A lone phenylalanine is the only aromatic residue at this site on a bacterial 3-hydroxyacyl-ACP dehydratase, where isoleucines and acidic side chains line strands beside a helix. The binder is a nanobody, numbered sequentially rather than by an antibody scheme.

Target sequence: MRLTNGLFIIESIQDTEGGFEAVLRTNPEHPIYKAHFPGSPITPGVCIIQAAGELLEKILNRKLYLKTVKNVKFLSVIIPEEGKKIRYSFSNIAEDENGVKTQVVVSDDSTVYAKISLIFSNERL

Starting nanobody: QVQLQESGGGLVQAGGSLRLSCAASGSLSGFARWTWYRQAPGKQREWVATMSSSGSTKYASSVEGRFTLSRDNAKNTVYLQMNSLKPEDTAVYYCNLFLNIEHYWGQGTQVTVSS

Co-folded model of the target and the binder:
Amino acid sequence: MRLTNGLFIIESIQDTEGGFEAVLRTNPEHPIYKAHFPGSPITPGVCIIQAAGELLEKILNRKLYLKTVKNVKFLSVIIPEEGKKIRYSFSNIAEDENGVKTQVVVSDDSTVYAKISLIFSNERL
Amino acid sequence: QVQLQESGGGLVQAGGSLRLSCAASGSLSGFARWTWYRQAPGKQREWVATMSSSGSTKYASSVEGRFTLSRDNAKNTVYLQMNSLKPEDTAVYYCNLFLNIEHYWGQGTQVTVSS
Repeated sequence: MRLTNGLFIIESIQDTEGGFEAVLRTNPEHPIYKAHFPGSPITPGVCIIQAAGELLEKILNRKLYLKTVKNVKFLSVIIPEEGKKIRYSFSNIAEDENGVKTQVVVSDDSTVYAKISLIFSNERL
Repeated sequence: QVQLQESGGGLVQAGGSLRLSCAASGSLSGFARWTWYRQAPGKQREWVATMSSSGSTKYASSVEGRFTLSRDNAKNTVYLQMNSLKPEDTAVYYCNLFLNIEHYWGQGTQVTVSS
């Protein structure tokens, strides 16, 4: 399990129209939460973005380098909890031999946590 | 445990056609994404074509219009129809299946296009 060094664990992936959706389990035991923040664990926004890139790398079997973060909105904090699941919904995926761009919504059944547009390159910048 | 077997490679003259097959020998329940890659000697592995779990296809610009990806779900097999072959299509072609959360690879099949 490689999403942000064990911050999230991939449970399942399924097709959606125009993309795919991954269900992830949060990890309240991740060491980052001791620092971010003591007594009040909150998932860092940069980790939310990094996990999206790692998901794409795994599913597409390509090394990807983040080129652009567009229109990022963090709408609610992700508080890790035992058994808690979140969804990464990827849509409008445009992939070719040079890179990938996509829109990502991070949510669960009741909450939208983030909406992000991402552009990746296959080559290091 | 899924095992992939590629077939259909060989030697063909420029302008010719080949059809590659990739058959899975296991249960294919869930999210399944099929991808063809190729690697020519001395070059990096190159993405060729992808079929999403829903059956949508995408192609590298170098092969679009010449290659067609299709599948037969009853046989757990995908096909890469390669038309109008060029010497630069010469490579080992690899099939990849991403099933649920794991990647499975074939051993590769050689395609050689002579001028």

The structures and binding effects described here may be plausible, but all are computed, not measured. Each round mutates the parent sequence, the best nanobody so far, and is compared with it.

## Round 1: Ser53

Problem: What happens with asparagine in place of Ser53, in CDR2?

Solution: Predicted affinity is lower. Serine hydrogen-bonds to the target's Asp15 through both backbone and side chain. Asparagine is also polar but may be too long, and no reliable pose emerges.

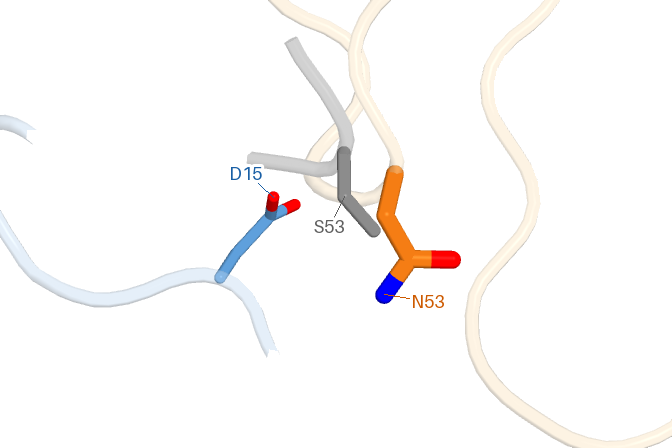
Asparagine in place of Ser53 near target Asp15, with the old side chain gray, the new one orange and target residues blue. These views use one predicted model apiece and draw its polar contacts as dashes; the description keeps to bonds found in a majority of the models.

## Round 2: Ile101

Problem: How does valine in place of Ile101, in CDR3, fare?

Solution: It scores below the parent. Isoleucine only grazes the target's Ile10, Ile13 and Lys58. Shorter valine may fall out of reach, though its complex is too uncertain to tell.

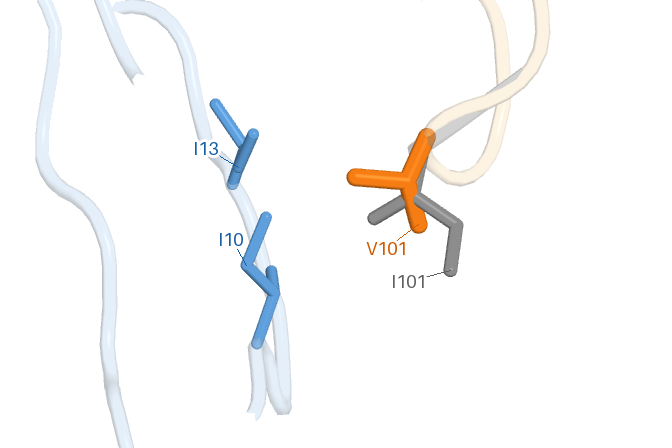
Valine in place of Ile101, with target Ile10 and Ile13.

## Round 3: His103

Problem: What does tryptophan in place of His103, in CDR3, do?

Solution: It makes a poorer predicted binder. Histidine hydrogen-bonds to the backbone of target Lys58 and rests against target Asn61. The larger ring may not fit, and the variant cannot be placed with confidence.

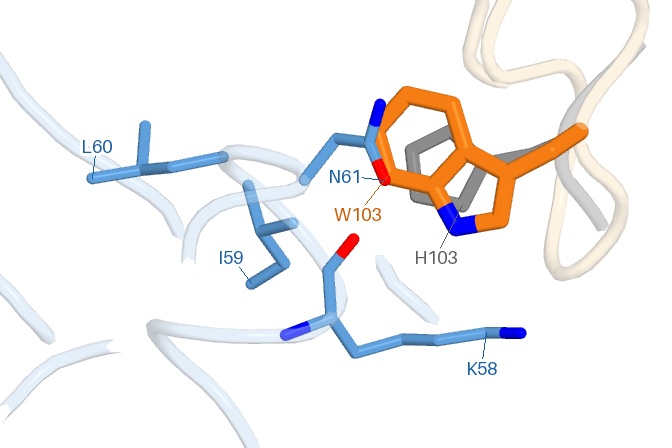
Tryptophan in place of His103, with target Lys58 to Asn61.

## Round 4: Lys58

Problem: What follows from phenylalanine in place of the nanobody's Lys58, in CDR2?

Solution: Predicted affinity is far higher, and the mutation is kept. Lysine hydrogen-bonds to the backbone of target Ile93 and lies along target Glu95. Phenylalanine gives up the bond but presses against both residues, suggesting that a broad nonpolar face suits this spot.

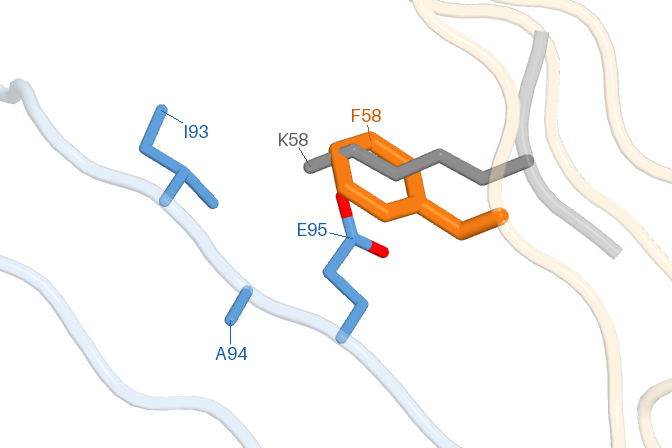
Phenylalanine in place of Lys58, with target Ile93, Ala94 and Glu95.

## Round 5: Phe98

Problem: How does proline in place of Phe98, in CDR3, compare?

Solution: It scores far below the parent. Phenylalanine covers the target's Ile13 and Ile59. Proline removes the aromatic ring and constrains the backbone, and either could explain why no dependable pose is found.

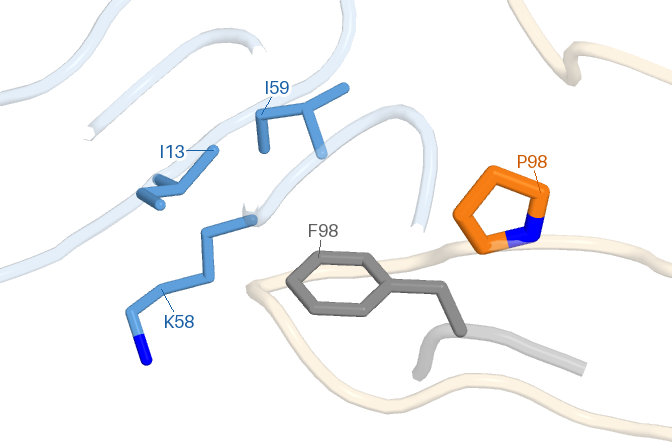
Proline in place of Phe98, with target Ile13, Lys58 and Ile59.

## Round 6: Asn100 and His103

Problem: What comes of valine in place of Asn100 and phenylalanine in place of His103, both in CDR3?

Solution: The pair gives a much poorer predicted binder, with an unresolved pose. Asn100 only brushes target Ile13, while phenylalanine cannot make histidine's hydrogen bond to target Lys58. That loss is a plausible cause, but neither mutation is tested alone.

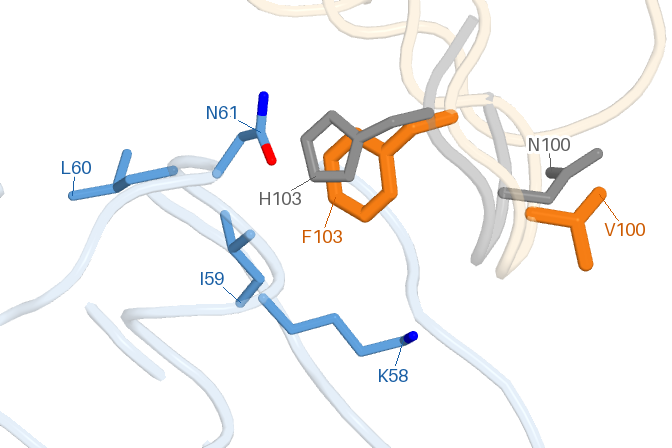
Valine in place of Asn100 and phenylalanine in place of His103, with target Lys58 to Asn61.

## Round 7: Ser53

Problem: What is the effect of tyrosine in place of Ser53?

Solution: Predicted affinity is much lower, and the binding mode becomes uncertain. Tyrosine keeps a hydroxyl but probably holds it too far out to copy serine's bond to target Asp15.

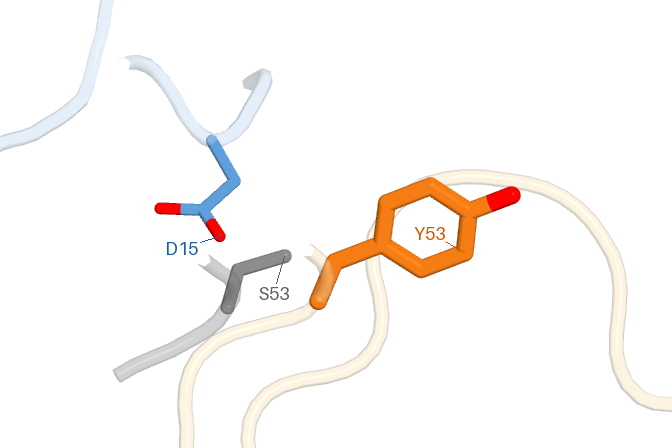
Tyrosine in place of Ser53, with target Asp15.

## Round 8: Phe31

Problem: How does histidine in place of Phe31, in CDR1, perform?

Solution: It scores well below the parent and yields no trustworthy pose. Phenylalanine nestles against the target's Ile13, Gln14 and Phe20, a largely nonpolar patch that likely suits a smaller, polar ring poorly.

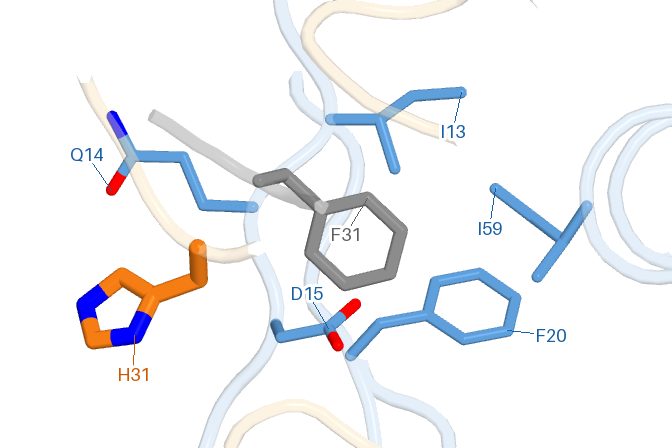
Histidine in place of Phe31, with target Ile13, Gln14, Asp15, Phe20 and Ile59.

## Round 9: Ser53

Problem: What results from lysine in place of Ser53?

Solution: This is a poorer predicted binder. Despite its opposite charge, lysine merely leans on target Asp15, with no salt bridge to replace serine's hydrogen bond. A new contact between Ile101 and target Ile13 apparently does not compensate.

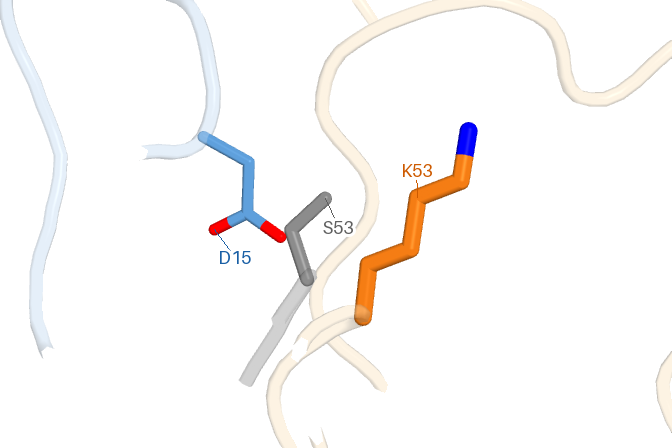
Lysine in place of Ser53, with target Asp15.

## Round 10: Leu99

Problem: What about alanine in place of Leu99, in CDR3?

Solution: Predicted affinity is higher, so alanine joins the parent sequence. Neither residue touches the target steadily. Elsewhere, the nanobody's Arg33 gains contact with target Ile59, and its Tyr37 loses a hydrogen bond to the backbone of target Leu60. The benefit may be indirect, through a resettled loop.

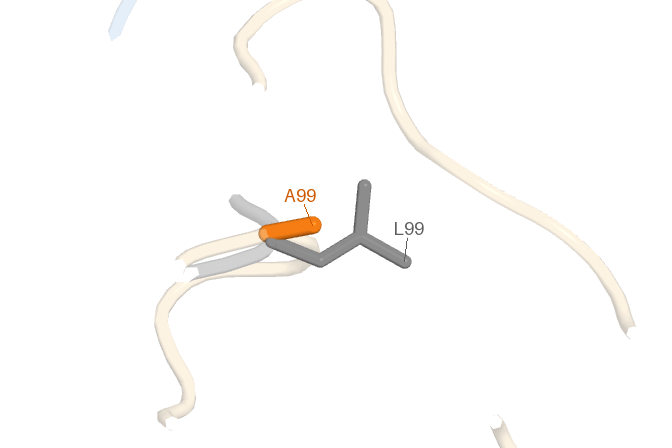
Alanine in place of Leu99, with no target residue close enough to draw.

## Round 11: Phe31 and Arg33

Problem: How do methionine in place of Phe31 and tryptophan in place of Arg33, both in CDR1, fare together?

Solution: They score far below the parent. Methionine keeps phenylalanine's partners and adds target Asp15. Tryptophan still meets target Ile59 and Leu60 but loses arginine's salt bridge to target Glu95. Tyr37 also shifts its hydrogen bond from target Asn61 to the backbone of target Leu60. The lost charge pair may matter, though the mutations cannot be separated.

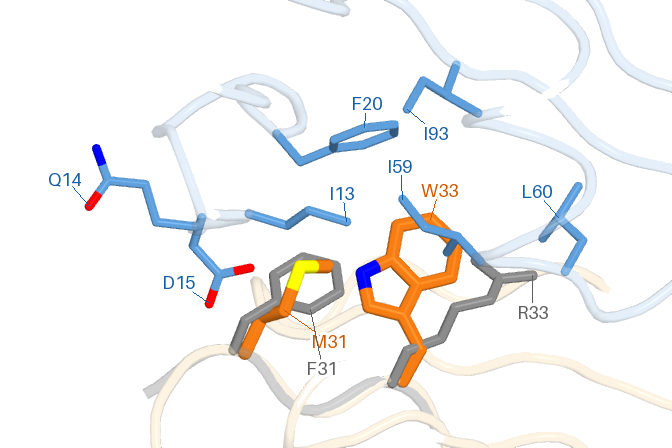
Methionine in place of Phe31 and tryptophan in place of Arg33, with target Ile13, Phe20, Ile59 and Leu60.

## Round 12: Phe58

Problem: What changes with histidine in place of Phe58?

Solution: Predicted affinity is lower. In this parent, phenylalanine lies against target Ala94 and Glu95. Histidine retains only Glu95, so its smaller, more polar ring seems to cover the strand less well.

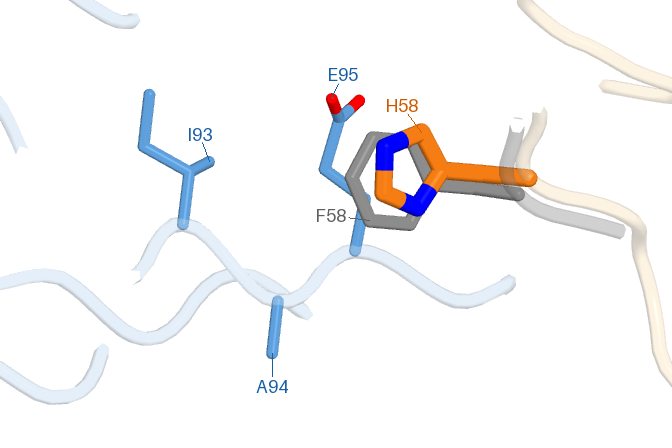
Histidine in place of Phe58, with target Ile93, Ala94 and Glu95.

## Round 13: Phe58

Problem: How does lysine in place of Phe58, restoring the starting residue, compare?

Solution: It is a far poorer predicted binder. Lysine loses target Ala94 and hardly reaches target Glu95. As in round 4, packing appears more valuable here than positive charge.

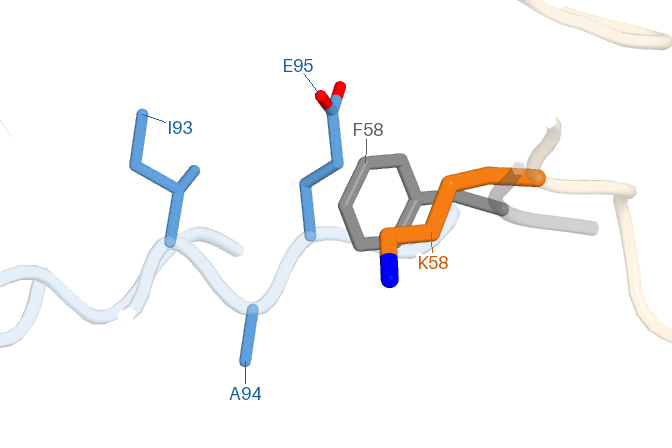
Lysine in place of Phe58, with target Ile93, Ala94 and Glu95.

## Round 14: His103

Problem: What does asparagine in place of His103 bring?

Solution: Predicted affinity is much lower. Yet asparagine preserves both the bond to the backbone of target Lys58 and the contact with target Asn61, and the nanobody's Phe31 and Asn96 gain contacts. These interactions do not explain the drop.

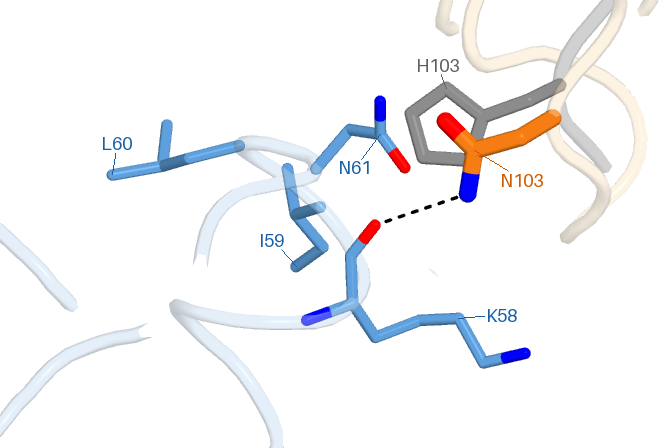
Asparagine in place of His103, with target Lys58 to Asn61.

## Round 15: Phe31 and Phe58

Problem: What happens with leucine in place of Phe31 and serine in place of Phe58?

Solution: The variant scores far below the parent. Leucine keeps target Ile13 and Ile59 and adds Asp15, but loses Gln14 and Phe20. Serine leaves target Ala94 and scarcely meets Glu95, while Arg33 slips off target Ile59 and Leu60. New hydrogen bonds elsewhere apparently cannot offset the thinner packing, for which either mutation may be responsible.

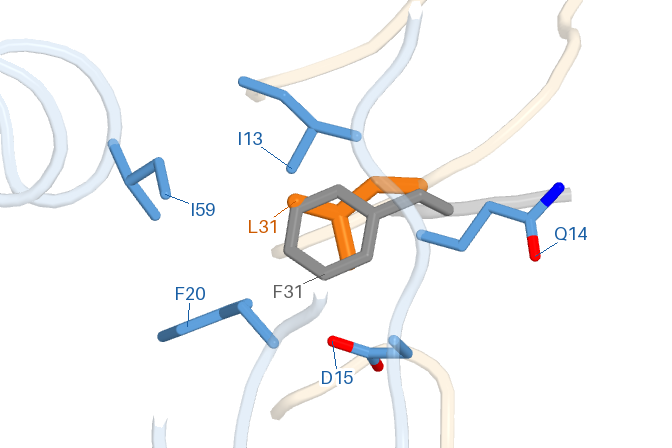
Leucine in place of Phe31, with target Ile13, Gln14, Asp15, Phe20 and Ile59.

## Round 16: Tyr59

Problem: What is the effect of phenylalanine in place of Tyr59, in CDR2?

Solution: Predicted affinity is essentially unchanged, and the parent stays. Both rings only skim target Glu97, so the hydroxyl seems to contribute little.

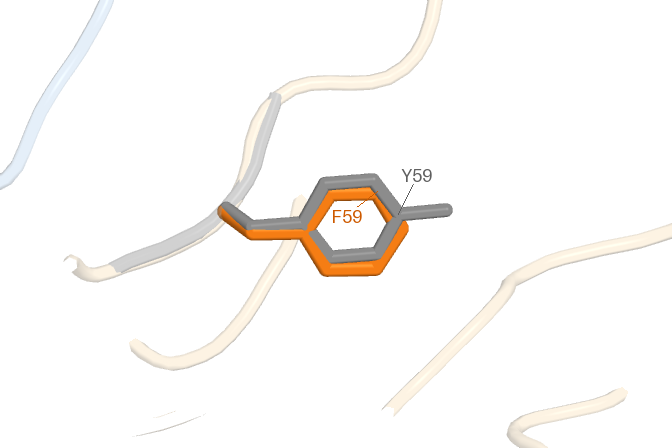
Phenylalanine in place of Tyr59, with no target residue close enough to draw.

## Round 17: Ile101

Problem: How does valine in place of Ile101 fare in the current parent?

Solution: It again makes a poorer predicted binder. Isoleucine now sits against target Met1 and Ile10, while valine keeps only Met1, consistent with a need for reach.

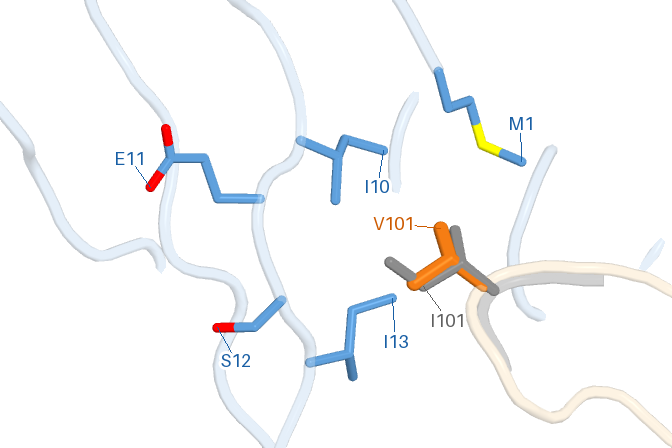
Valine in place of Ile101, with target Met1 and Ile10 to Ile13.

## Round 18: Tyr59 and Ile101

Problem: What comes of tryptophan in place of Tyr59 and leucine in place of Ile101?

Solution: The pair scores above the parent, and both mutations are kept. Tryptophan lightly touches target Asp96 as well as Glu97. Leucine holds target Ile10 and trades Met1 for Ile13, perhaps fitting the nonpolar strand better. Neither mutation can be credited alone.

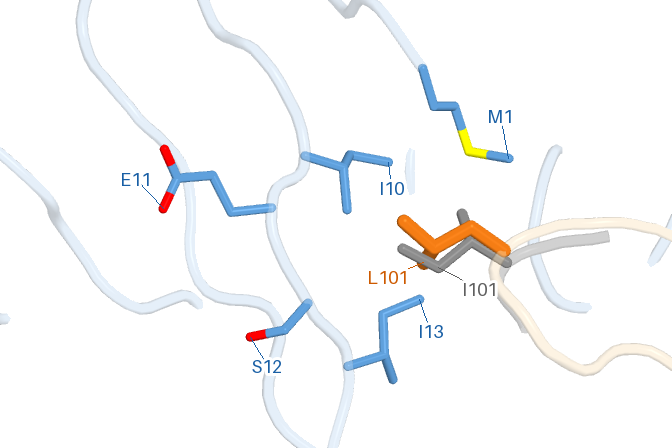
Leucine in place of Ile101, with target Met1 and Ile10 to Ile13.

## The final design

The best design comes from round 18 and carries Phe58, Trp59, Ala99 and Leu101. Its interface is confidently modelled, and its predicted affinity is far higher than that of the starting nanobody.

Final sequence: QVQLQESGGGLVQAGGSLRLSCAASGSLSGFARWTWYRQAPGKQREWVATMSSSGSTFWASSVEGRFTLSRDNAKNTVYLQMNSLKPEDTAVYYCNLFANLEHYWGQGTQVTVSS

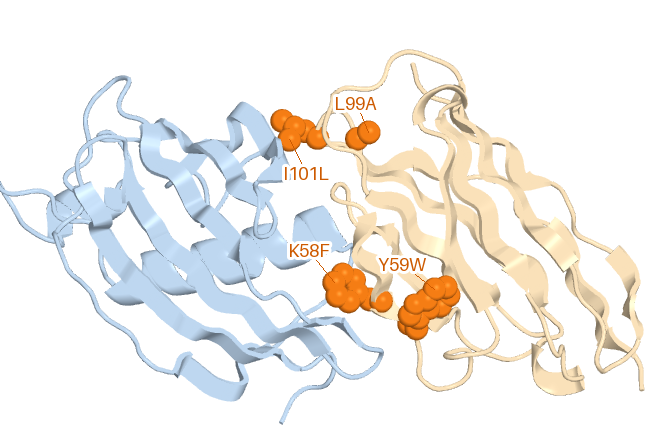
The final complex, with the target pale blue, the nanobody pale orange and side chains that differ from the start as orange spheres.

## What this target wants

The predictions favor nonpolar cover for the target's Ile10, Ile13, Phe20 and Ile59, supplied by phenylalanines at nanobody positions 31 and 98 and leucine or isoleucine at 101. The clearest gain comes from phenylalanine at 58, lying along target Ile93 to Glu95. Alanine is preferred to leucine at 99, while 59 tolerates different aromatic rings.

The favored polar partners are a small serine at 53 for target Asp15 and histidine at 103 for the backbone of target Lys58. The best design also retains Arg33's salt bridge to target Glu95 and framework contacts from Tyr37, Trp47 and Ser61, though none is tested alone.

The predictions argue against larger residues at 53, polar ones at 31 or 58, proline at 98, valine at 101 and replacing His103. Positive charge beside a target acid is not enough, as lysine scores below the preferred residue at both 53 and 58.